# Substitutions in a minibinder against a RadC-like JAB domain-containing protein

The target was a RadC-like JAB domain-containing protein from unclassified Actinomycetes.

Target sequence: MFSTSVLDVPRPLIDPITSLVEALSVAALALPRPRNNGTIVLCMDQQQRGVHLFRTSYISRTTIHHIVRECCHVSSLHSVVLFSIRSVPPICPNDPFVLENITNTLNAAGLHLHDWVVIGAGGMYCPRSLVDPVDPWRHGSVCL

Starting minibinder sequence: MTVKEKMDRFKKYQNRASGYYSKEQHIANLRIFYGYLLIKAKEKGDEEEIKEAESLYNEFLEEIKQ

Predicted complex (target, then binder):
């Protein structure tokens, strides 16, 4: 888990979030105390500027629908970045199925999943990287 | 990405966290991910991809006998 200075964090509605490192710096502002198995949701507009940031519980069918409900109250919202925190370990072999479910449910509500980042003991990874060569972060992700 | 590339990436990520998985969990996770790859190959109807996934799975089964 990285901590960055407030001066380096992309400002909401002003600074586009153009890398995974920048997205992580924003997500760090919402880290729970104490740390738990949950999901941080970073909402972005079409210019990839942060417009909303909130926490929810462990990713499930119910949690994804809760995210959609929260997002329907946010004007200008185009896409989301999800940061799921797991106790240990970060990778789960079913993650590609979960990724499909998240993507399809968000798309049905008119929302784009920009990326899903899973954070656990021993590191982090993006489940899309298991199945998709395309990097949604133009400057490269912290490639996992 | 090929089936082999996807499998190699999964192994890479799991190995990075190897201290958090038992040997049995490592094997179980690999079986599940091979199953995912085979399901996706069958959904596409890609016979070459199906054969590759089956071949890699059989190779994996032989490796875990050691």
């Amino acid at each position: 888990m990285f901590s960055t200075s407030v001066l380096d964090v992309p400002r909401p509605l002003i600074d586009p979030i153009t890398s995974l490192v920048e997205a992580l710096s924003v997500a760090a502002l919402a880290l729970p105390r104490p740390r738990n198995n949950g999901t941080i949701v970073l909402c972005m507009d079409q210019q990839q500027r942060g417009v909303h940031l909130f926490r929810t519980s462990y990713i499930s069918r119910t949690t994804i629908h809760h995210i959609v409900r929260e997002c329907c109250h946010v004007s200008s919202l185009h896409s989301v970045v999800l940061f799921s925190i797991r106790s240990v370990p970060p990778i789960c072999p079913n993650d590609p199925f979960v990724l499909e479910n998240i993507t399809n449910t968000l798309n049905a509500a008119g929302l784009h999943l920009h990326d899903w980042v899973v954070i656990g003991a021993g590191g982090m990874y993006c489940p899309r990287s298991l199945v998709d060569p395309v990097d949604p972060w133009r400057h490269g992700s912290v490639c996992l | 990405m090929t089936v082999k590339e996807k499998m190699d990436r999964f192994k890479k990520y799991q190995n990075r966290a190897s201290g958090y998985y038992s040997k049995e969990q490592h094997i179980a996770n690999l079986r599940i991910f091979y199953g995912y790859l085979l399901i996706k190959a069958k959904e596409k109807g890609d016979e070459e991809e199906i054969k590759e996934a089956e071949s890699l799975y059989n190779e994996f089964l032989e490796e875990i006998k050691q």

All structures, and the effect of every substitution, were inferred by computational prediction rather than measured.

1. The first step gave the binder tyrosine in place of Lys6 (first helix) and alanine in place of Ile32 (second helix), which had touched target Val131 and Pro93, respectively. The pair was predicted to hinder binding. No reliable pose emerged, although alanine plausibly covered less of the proline ring. The starting design remained the reference, meaning the best design so far and the basis of each new step.

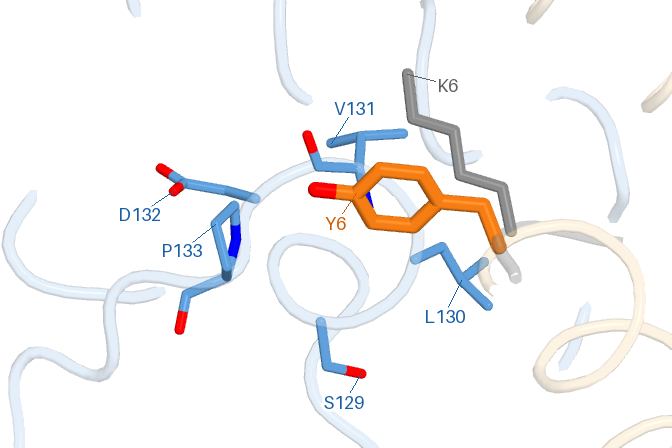
Tyrosine (orange, new) in place of binder Lys6 (gray, old), with target Leu130, Val131 and Asp132 (blue). Dashes in these pictures mark polar contacts in a single prediction; the text counts only contacts that most of the models share.

2. The binder's second helix received leucine in place of Phe33, which had contacted target Leu130, and arginine in place of Tyr36, which had rested against target Pro96, Phe97 and Val131. Binding was expected to fall sharply. The variant could not be placed with confidence; exchanging two aromatic rings for a smaller side chain and a charge probably suited this nonpolar patch poorly.

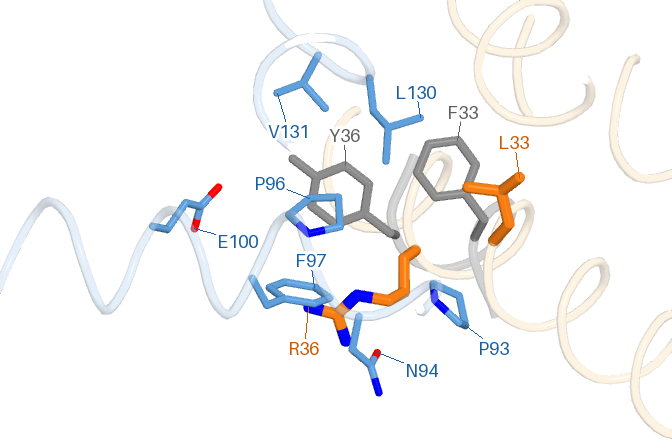
Leucine in place of binder Phe33 and arginine in place of Tyr36, overlaid on the earlier pose near target Pro96, Phe97 and Leu130.

3. The binder took histidine in place of Arg9 and isoleucine in place of loop residue Tyr21. The arginine had hydrogen-bonded to the backbone of target Ser129; the tyrosine had touched target Pro89 and Ile91, bonding to the latter's backbone. When modeled, the complex was strongly destabilized. Its geometry was uncertain, but histidine's shorter reach and isoleucine's lack of a hydroxyl may have cost both bonds.

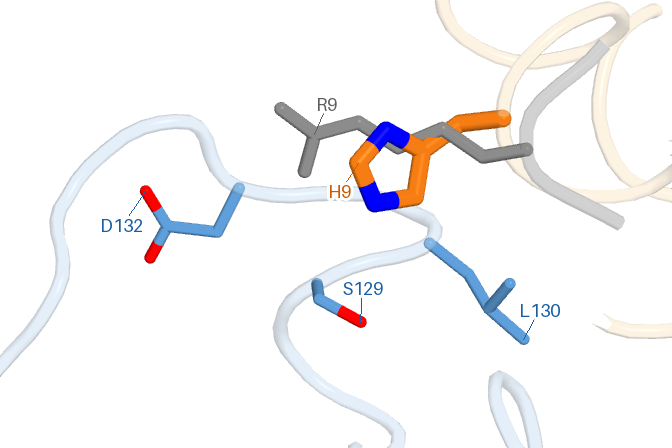
Histidine in place of binder Arg9, with target Ser129, Leu130 and Asp132.

4. This step placed valine in place of binder Met1, which had lain along target Leu130 to Pro133, and isoleucine in place of binder Tyr13, which had contacted target Ile91, Tyr125 and Leu130 and hydrogen-bonded to Ser129 and the Leu144 backbone. Versus the reference, the variant was predicted to bind worse. Without a dependable pose, the shorter reach of both branched side chains was only a possible cause.

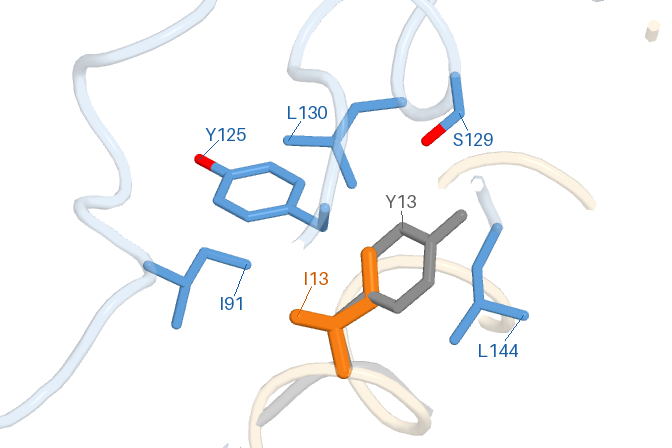
Isoleucine in place of binder Tyr13, with target Ile91, Tyr125 and Ser129.

5. Glutamate in place of binder Lys6, a neighbor of target Val131, was combined with isoleucine in place of binder Tyr21, a neighbor of target Pro89 and Ile91. Predicted recognition of the target was far poorer than in the reference. No clear arrangement resulted. The isoleucine was shared with step 3, casting suspicion on the loss of the tyrosine, though the charge reversal may also have contributed.

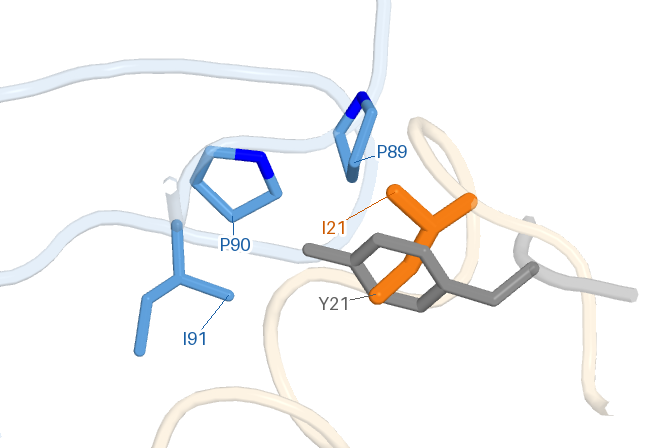
Isoleucine in place of binder Tyr21, overlaid on the earlier pose near target Pro89, Pro90 and Ile91.

6. The binder's second helix took alanine in place of Asn29, which had met target Pro93, and valine in place of Ile39, which had only grazed target Phe97. The prediction classed the pair as affinity-reducing. New contacts could not be assigned, but both substitutions shortened side chains and perhaps loosened the fit against those two rings.

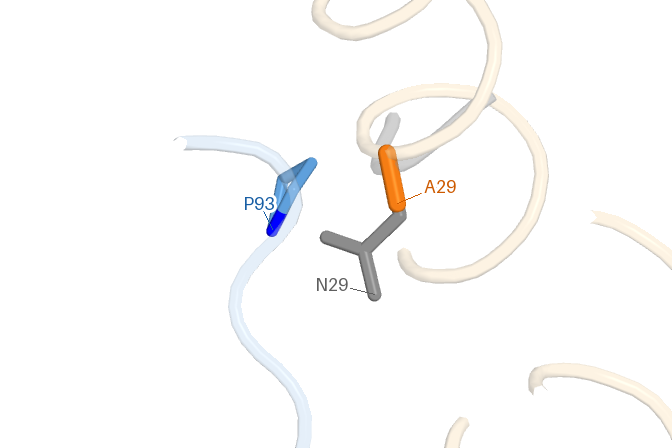
Alanine in place of binder Asn29, with target Pro93.

7. The binder received serine in place of Arg9, which had bonded to the target's Ser129 backbone, and methionine in place of Tyr36, which had covered target Pro96, Phe97 and Val131. Together they were predicted to hinder binding severely. The pose was unresolved. Serine was presumably too short for the bond, and flexible methionine may have been a poor replacement for a flat ring.

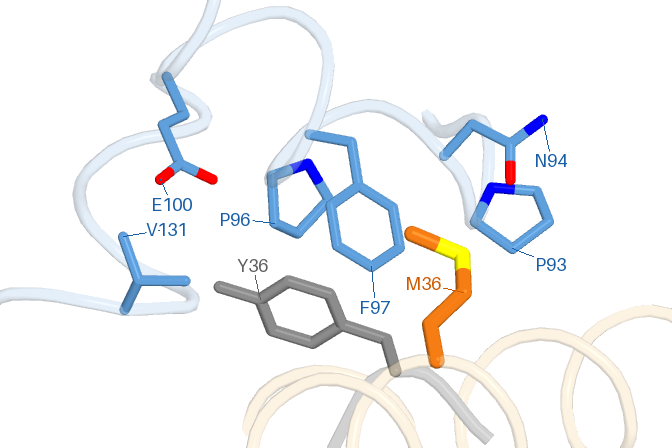
Methionine in place of binder Tyr36, with target Pro96, Phe97 and Val131.

8. Isoleucine in place of binder Phe10 accompanied tyrosine in place of binder Ile32. Both original residues had touched target Pro93, and the phenylalanine also reached target Ile91 and Leu130. The model expected binding to fall steeply. It offered no trustworthy pose; moving aromatic bulk from one helix to the other may have spoiled the fit around the proline.

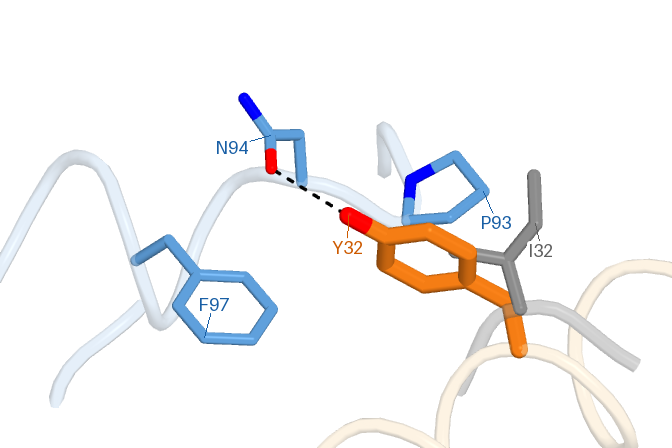
Tyrosine in place of binder Ile32, with target Pro93, Asn94 and Phe97.

9. The binder took tyrosine in place of Ala17, which had brushed target Pro89 from the first helix, and aspartate in place of Asn29, beside target Pro93. When modeled, the complex was stabilized. Binder Tyr17 spread over target Pro89, Pro90, Gly122 and Gly123, the aspartate kept the proline contact, and binder Tyr21 gained a hydrogen bond to the target's Pro89 backbone. Prolines and glycines offer surfaces that suit an aromatic ring, making the tyrosine the likelier contributor, although it was not tested alone. Both substitutions were carried forward into the new reference.

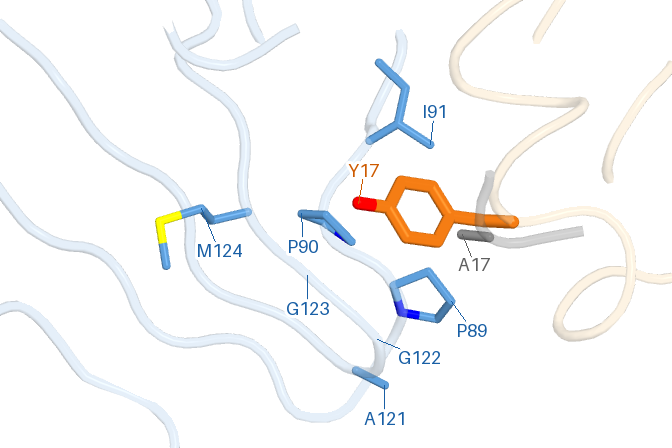
Tyrosine in place of binder Ala17, with target Pro89, Pro90, Gly122 and Gly123.

10. Phenylalanine in place of binder Lys6, next to target Val131, was paired with the original asparagine in place of binder Asp29, next to target Pro93. Versus the new reference, predicted binding was much worse. No credible pose was available to explain this, and the cost of the new ring could not be separated from that of the reversion.

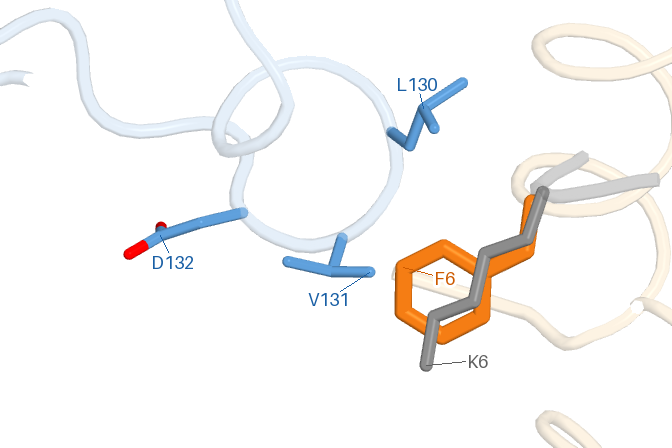
Phenylalanine in place of binder Lys6, with target Leu130, Val131 and Asp132.

11. The binder received phenylalanine in place of Tyr17, which had covered target Pro89, Pro90, Gly122 and Gly123, and isoleucine in place of Phe33, which by then touched target Pro93, Pro96 and Leu130. In this variant, computed recognition was poorer than in the reference. The new phenylalanine no longer met target Pro89, the isoleucine retained only target Pro96, and binder Tyr21 lost its bond to the Pro89 backbone. Either the missing hydroxyl or the smaller side chain at position 33 could have been responsible.

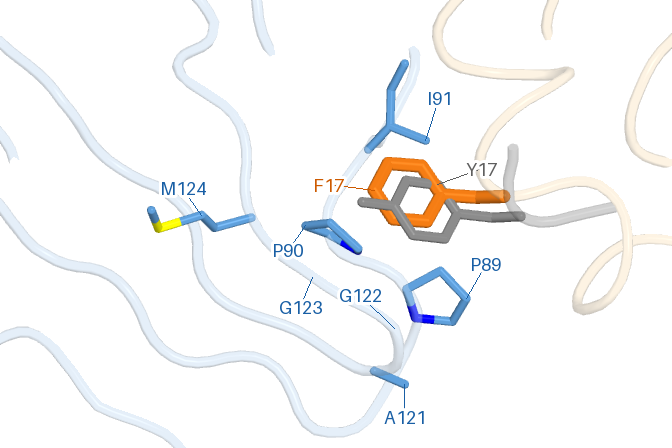
Phenylalanine in place of binder Tyr17, with target Pro89, Pro90, Gly122 and Gly123.

12. This step used glutamate in place of binder Lys6 and threonine in place of binder Asp29, which had contacted target Val131 and Pro93, respectively. The pair was predicted to be strongly affinity-reducing. Placement was again doubtful. Glutamate might have been repelled by nearby target Asp132, but variants with aromatic residues here had also fared poorly, suggesting a broader preference for lysine.

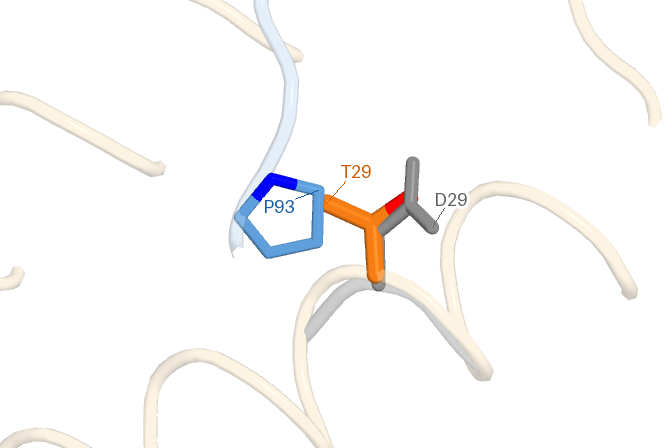
Threonine in place of binder Asp29, overlaid on the earlier pose near target Pro93.

13. The binder took glutamate in place of Tyr13 and glutamate in place of Arg31. The tyrosine had touched target Ile91, Tyr125 and Leu130 and bonded to Ser129, whereas the arginine, on the second helix, had no persistent target contact. The pair was predicted to help binding greatly. Binder Glu13 kept only target Ile91 and Tyr125, but binder Arg9 gained contact with target Leu130 and a bond to the Asp132 backbone, and binder Ile39 settled against target Phe97. Removing the ring may have made room for Arg9, though the shift toward negative charge could also have mattered. Both glutamates were carried forward into the reference.

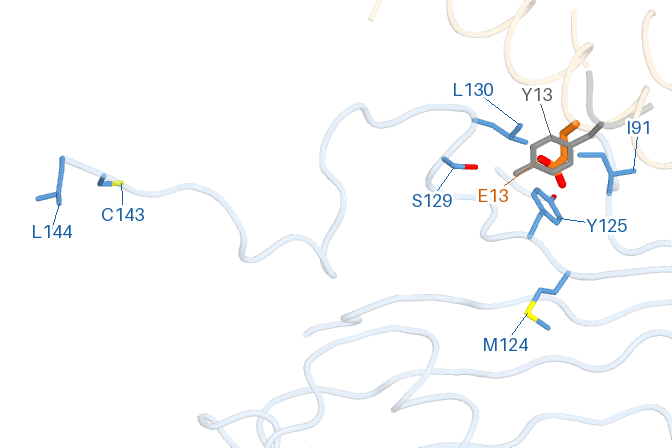
Glutamate in place of binder Tyr13, with target Ile91, Tyr125, Ser129 and Leu130.

14. Tyrosine in place of binder Gln14, which had skimmed target Ile91, came with threonine in place of binder Ile32, which had leaned on target Pro93. Binding was expected to fall. The new residues contacted those same partners, and binder Glu13 reached target Leu130, but binder Phe10 lost that leucine and binder Phe33 lost target Pro93. The added ring may have displaced better-fitting neighbors.

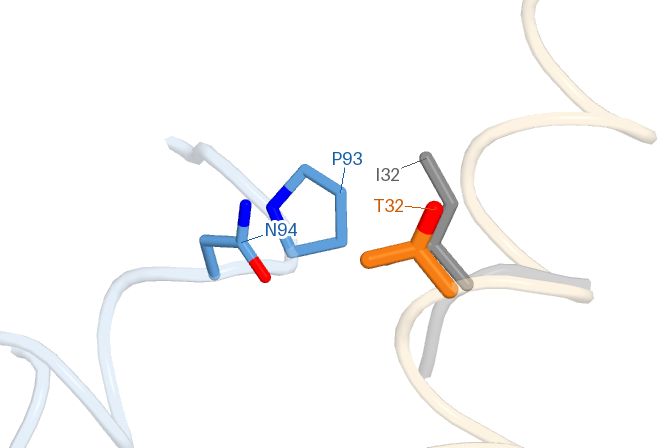
Threonine in place of binder Ile32, with target Pro93 and Asn94.

15. Threonine in place of binder Ile32, beside target Pro93, was tried again, now with serine in place of binder Ala28, which had no lasting target contact. The stability of the modeled complex was essentially unaffected. Threonine kept the proline contact, although binder Tyr17 lost its contact with target Gly123 and its bond to the Met124 backbone. Threonine thus seemed tolerable, pointing to the tyrosine as the likelier liability in step 14. Neither substitution was retained.

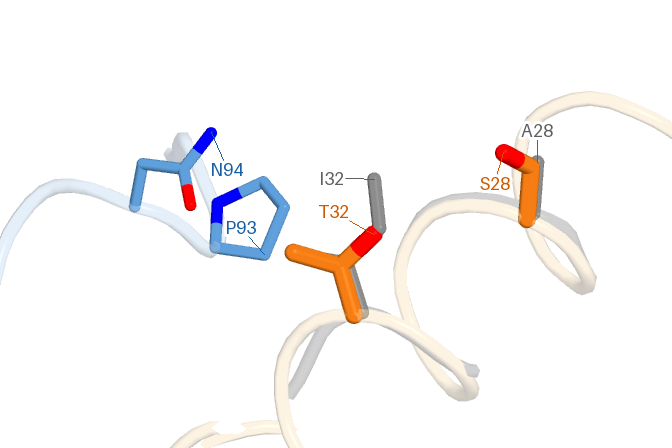
Threonine in place of binder Ile32 and serine in place of Ala28, with target Pro93 and Asn94.

16. The binder's first helix received proline in place of Tyr17 and phenylalanine in place of Tyr20. The former tyrosine had spanned target Pro89 to Ile91, Gly122 and Gly123 and bonded to the Met124 backbone; the latter had touched target Pro89, Ala121 and Gly122. Versus the reference, the variant was predicted to bind far worse. No firm pose was found. Proline, which removed a broad ring and tends to disrupt helices, was the more plausible cause.

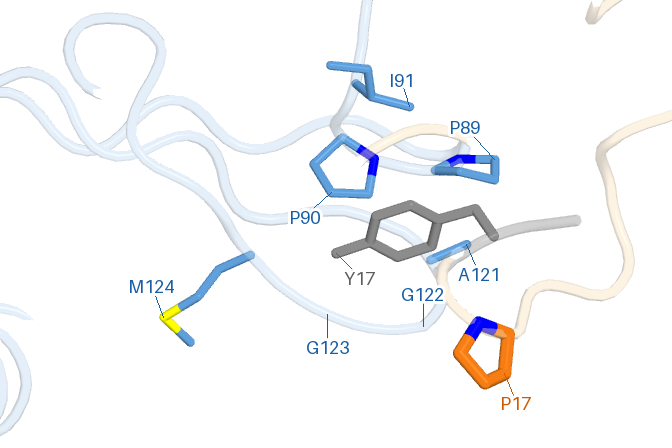
Proline in place of binder Tyr17, overlaid on the earlier pose near target Pro89, Gly122 and Met124.

17. The binder took aspartate in place of Glu13, which had met target Ile91 and Tyr125, and tyrosine in place of Phe33, which had met target Pro93 and Pro96. Predicted recognition was much poorer than in the reference. The structure was too uncertain to show why. Aspartate may have been too short, or the added hydroxyl may have lacked a partner in nonpolar surroundings.

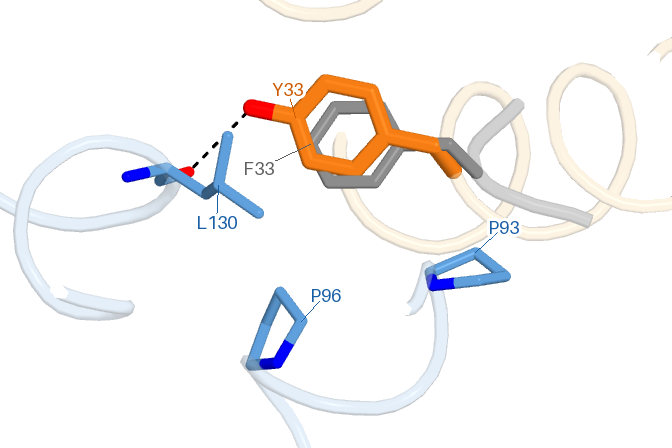
Tyrosine in place of binder Phe33, with target Pro93, Pro96 and Leu130.

18. Tyrosine returned in place of binder Glu13, beside target Ile91 and Tyr125, along with valine in place of binder Tyr21, beside target Pro89. The prediction marked the pair as strongly affinity-reducing. The restored tyrosine regained target Leu130 and Ser129, valine kept the proline contact, and binder Met1 reached target Leu130, but binder Arg9 lost its bond to the target's Asp132 backbone. This fitted the idea that a ring at position 13 obstructed the arginine, although losing Tyr21 may have been costly too.

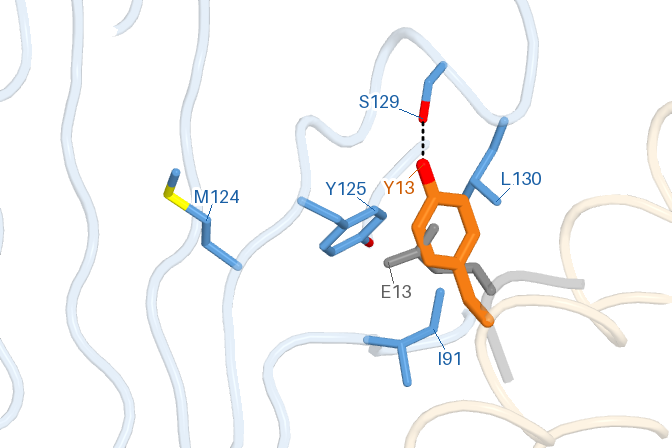
Tyrosine in place of binder Glu13, with target Ile91, Tyr125, Ser129 and Leu130.

19. The binder's first helix received glutamine in place of Arg9, which had touched target Leu130 and bonded to the Ser129 and Asp132 backbones, and lysine in place of Arg16, which had bonded to the target's Met124 backbone. The pair was predicted to hinder binding. Glutamine kept the leucine contact and binder Met1 gained one, but the arginines' bonds disappeared, suggesting that their long reach and forked donor groups mattered.

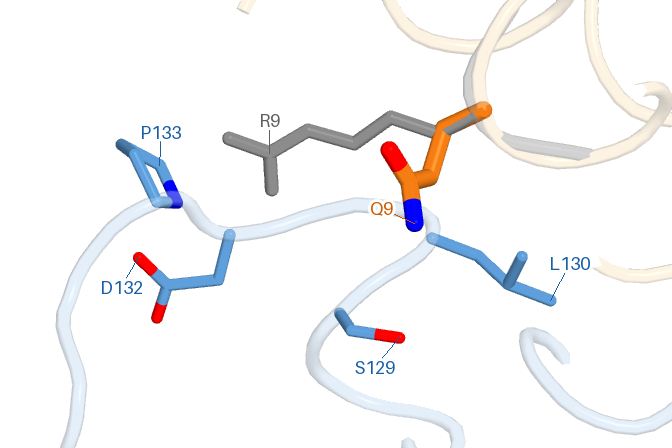
Glutamine in place of binder Arg9, with target Ser129, Leu130 and Asp132.

The best design overall came from step 13 and was predicted to bind far better than the start. It carried glutamate in place of Tyr13, tyrosine in place of Ala17, aspartate in place of Asn29 and glutamate in place of Arg31.

Final sequence: MTVKEKMDRFKKEQNRYSGYYSKEQHIADLEIFYGYLLIKAKEKGDEEEIKEAESLYNEFLEEIKQ

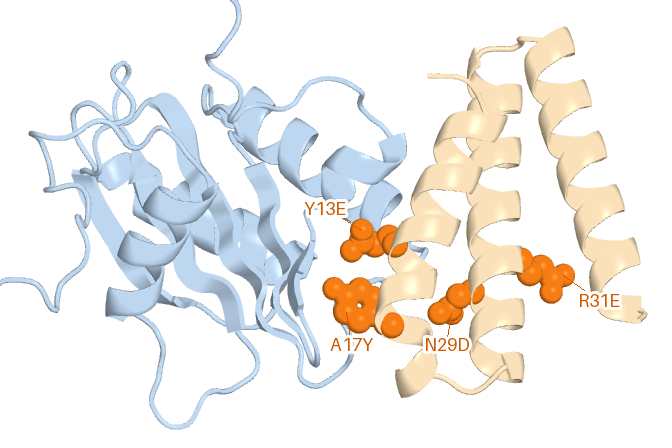
The final complex, with the target pale blue, the binder pale orange and the side chains that differ from the start as orange spheres.

The predictions favored aromatic side chains over the target's proline-rich, largely nonpolar surface. Binder Tyr17, Tyr20 and Tyr21 covered the loops around target Pro89 and Gly122, binder Phe10 and Phe33 flanked target Pro93, and binder Tyr36 lay against target Pro96, Phe97 and Val131. They also favored long hydrogen-bond donors for the target's backbone, supplied by binder Arg9 and Arg16, together with glutamate at binder position 13 and lysine at position 6. Binder Asp29 and Glu31 accompanied the gains without a demonstrated role, and the salt bridge from binder Lys40 to target Glu100 went untested.

Because substitutions came in pairs, preferences at single positions remained inferences. Binder position 32 appeared to tolerate threonine. The predictions disfavored variants that removed rings at binder positions 10, 17, 21, 33 or 36, replaced Lys6 or the interface arginines, shortened Glu13, or introduced tyrosine at positions 14 or 33.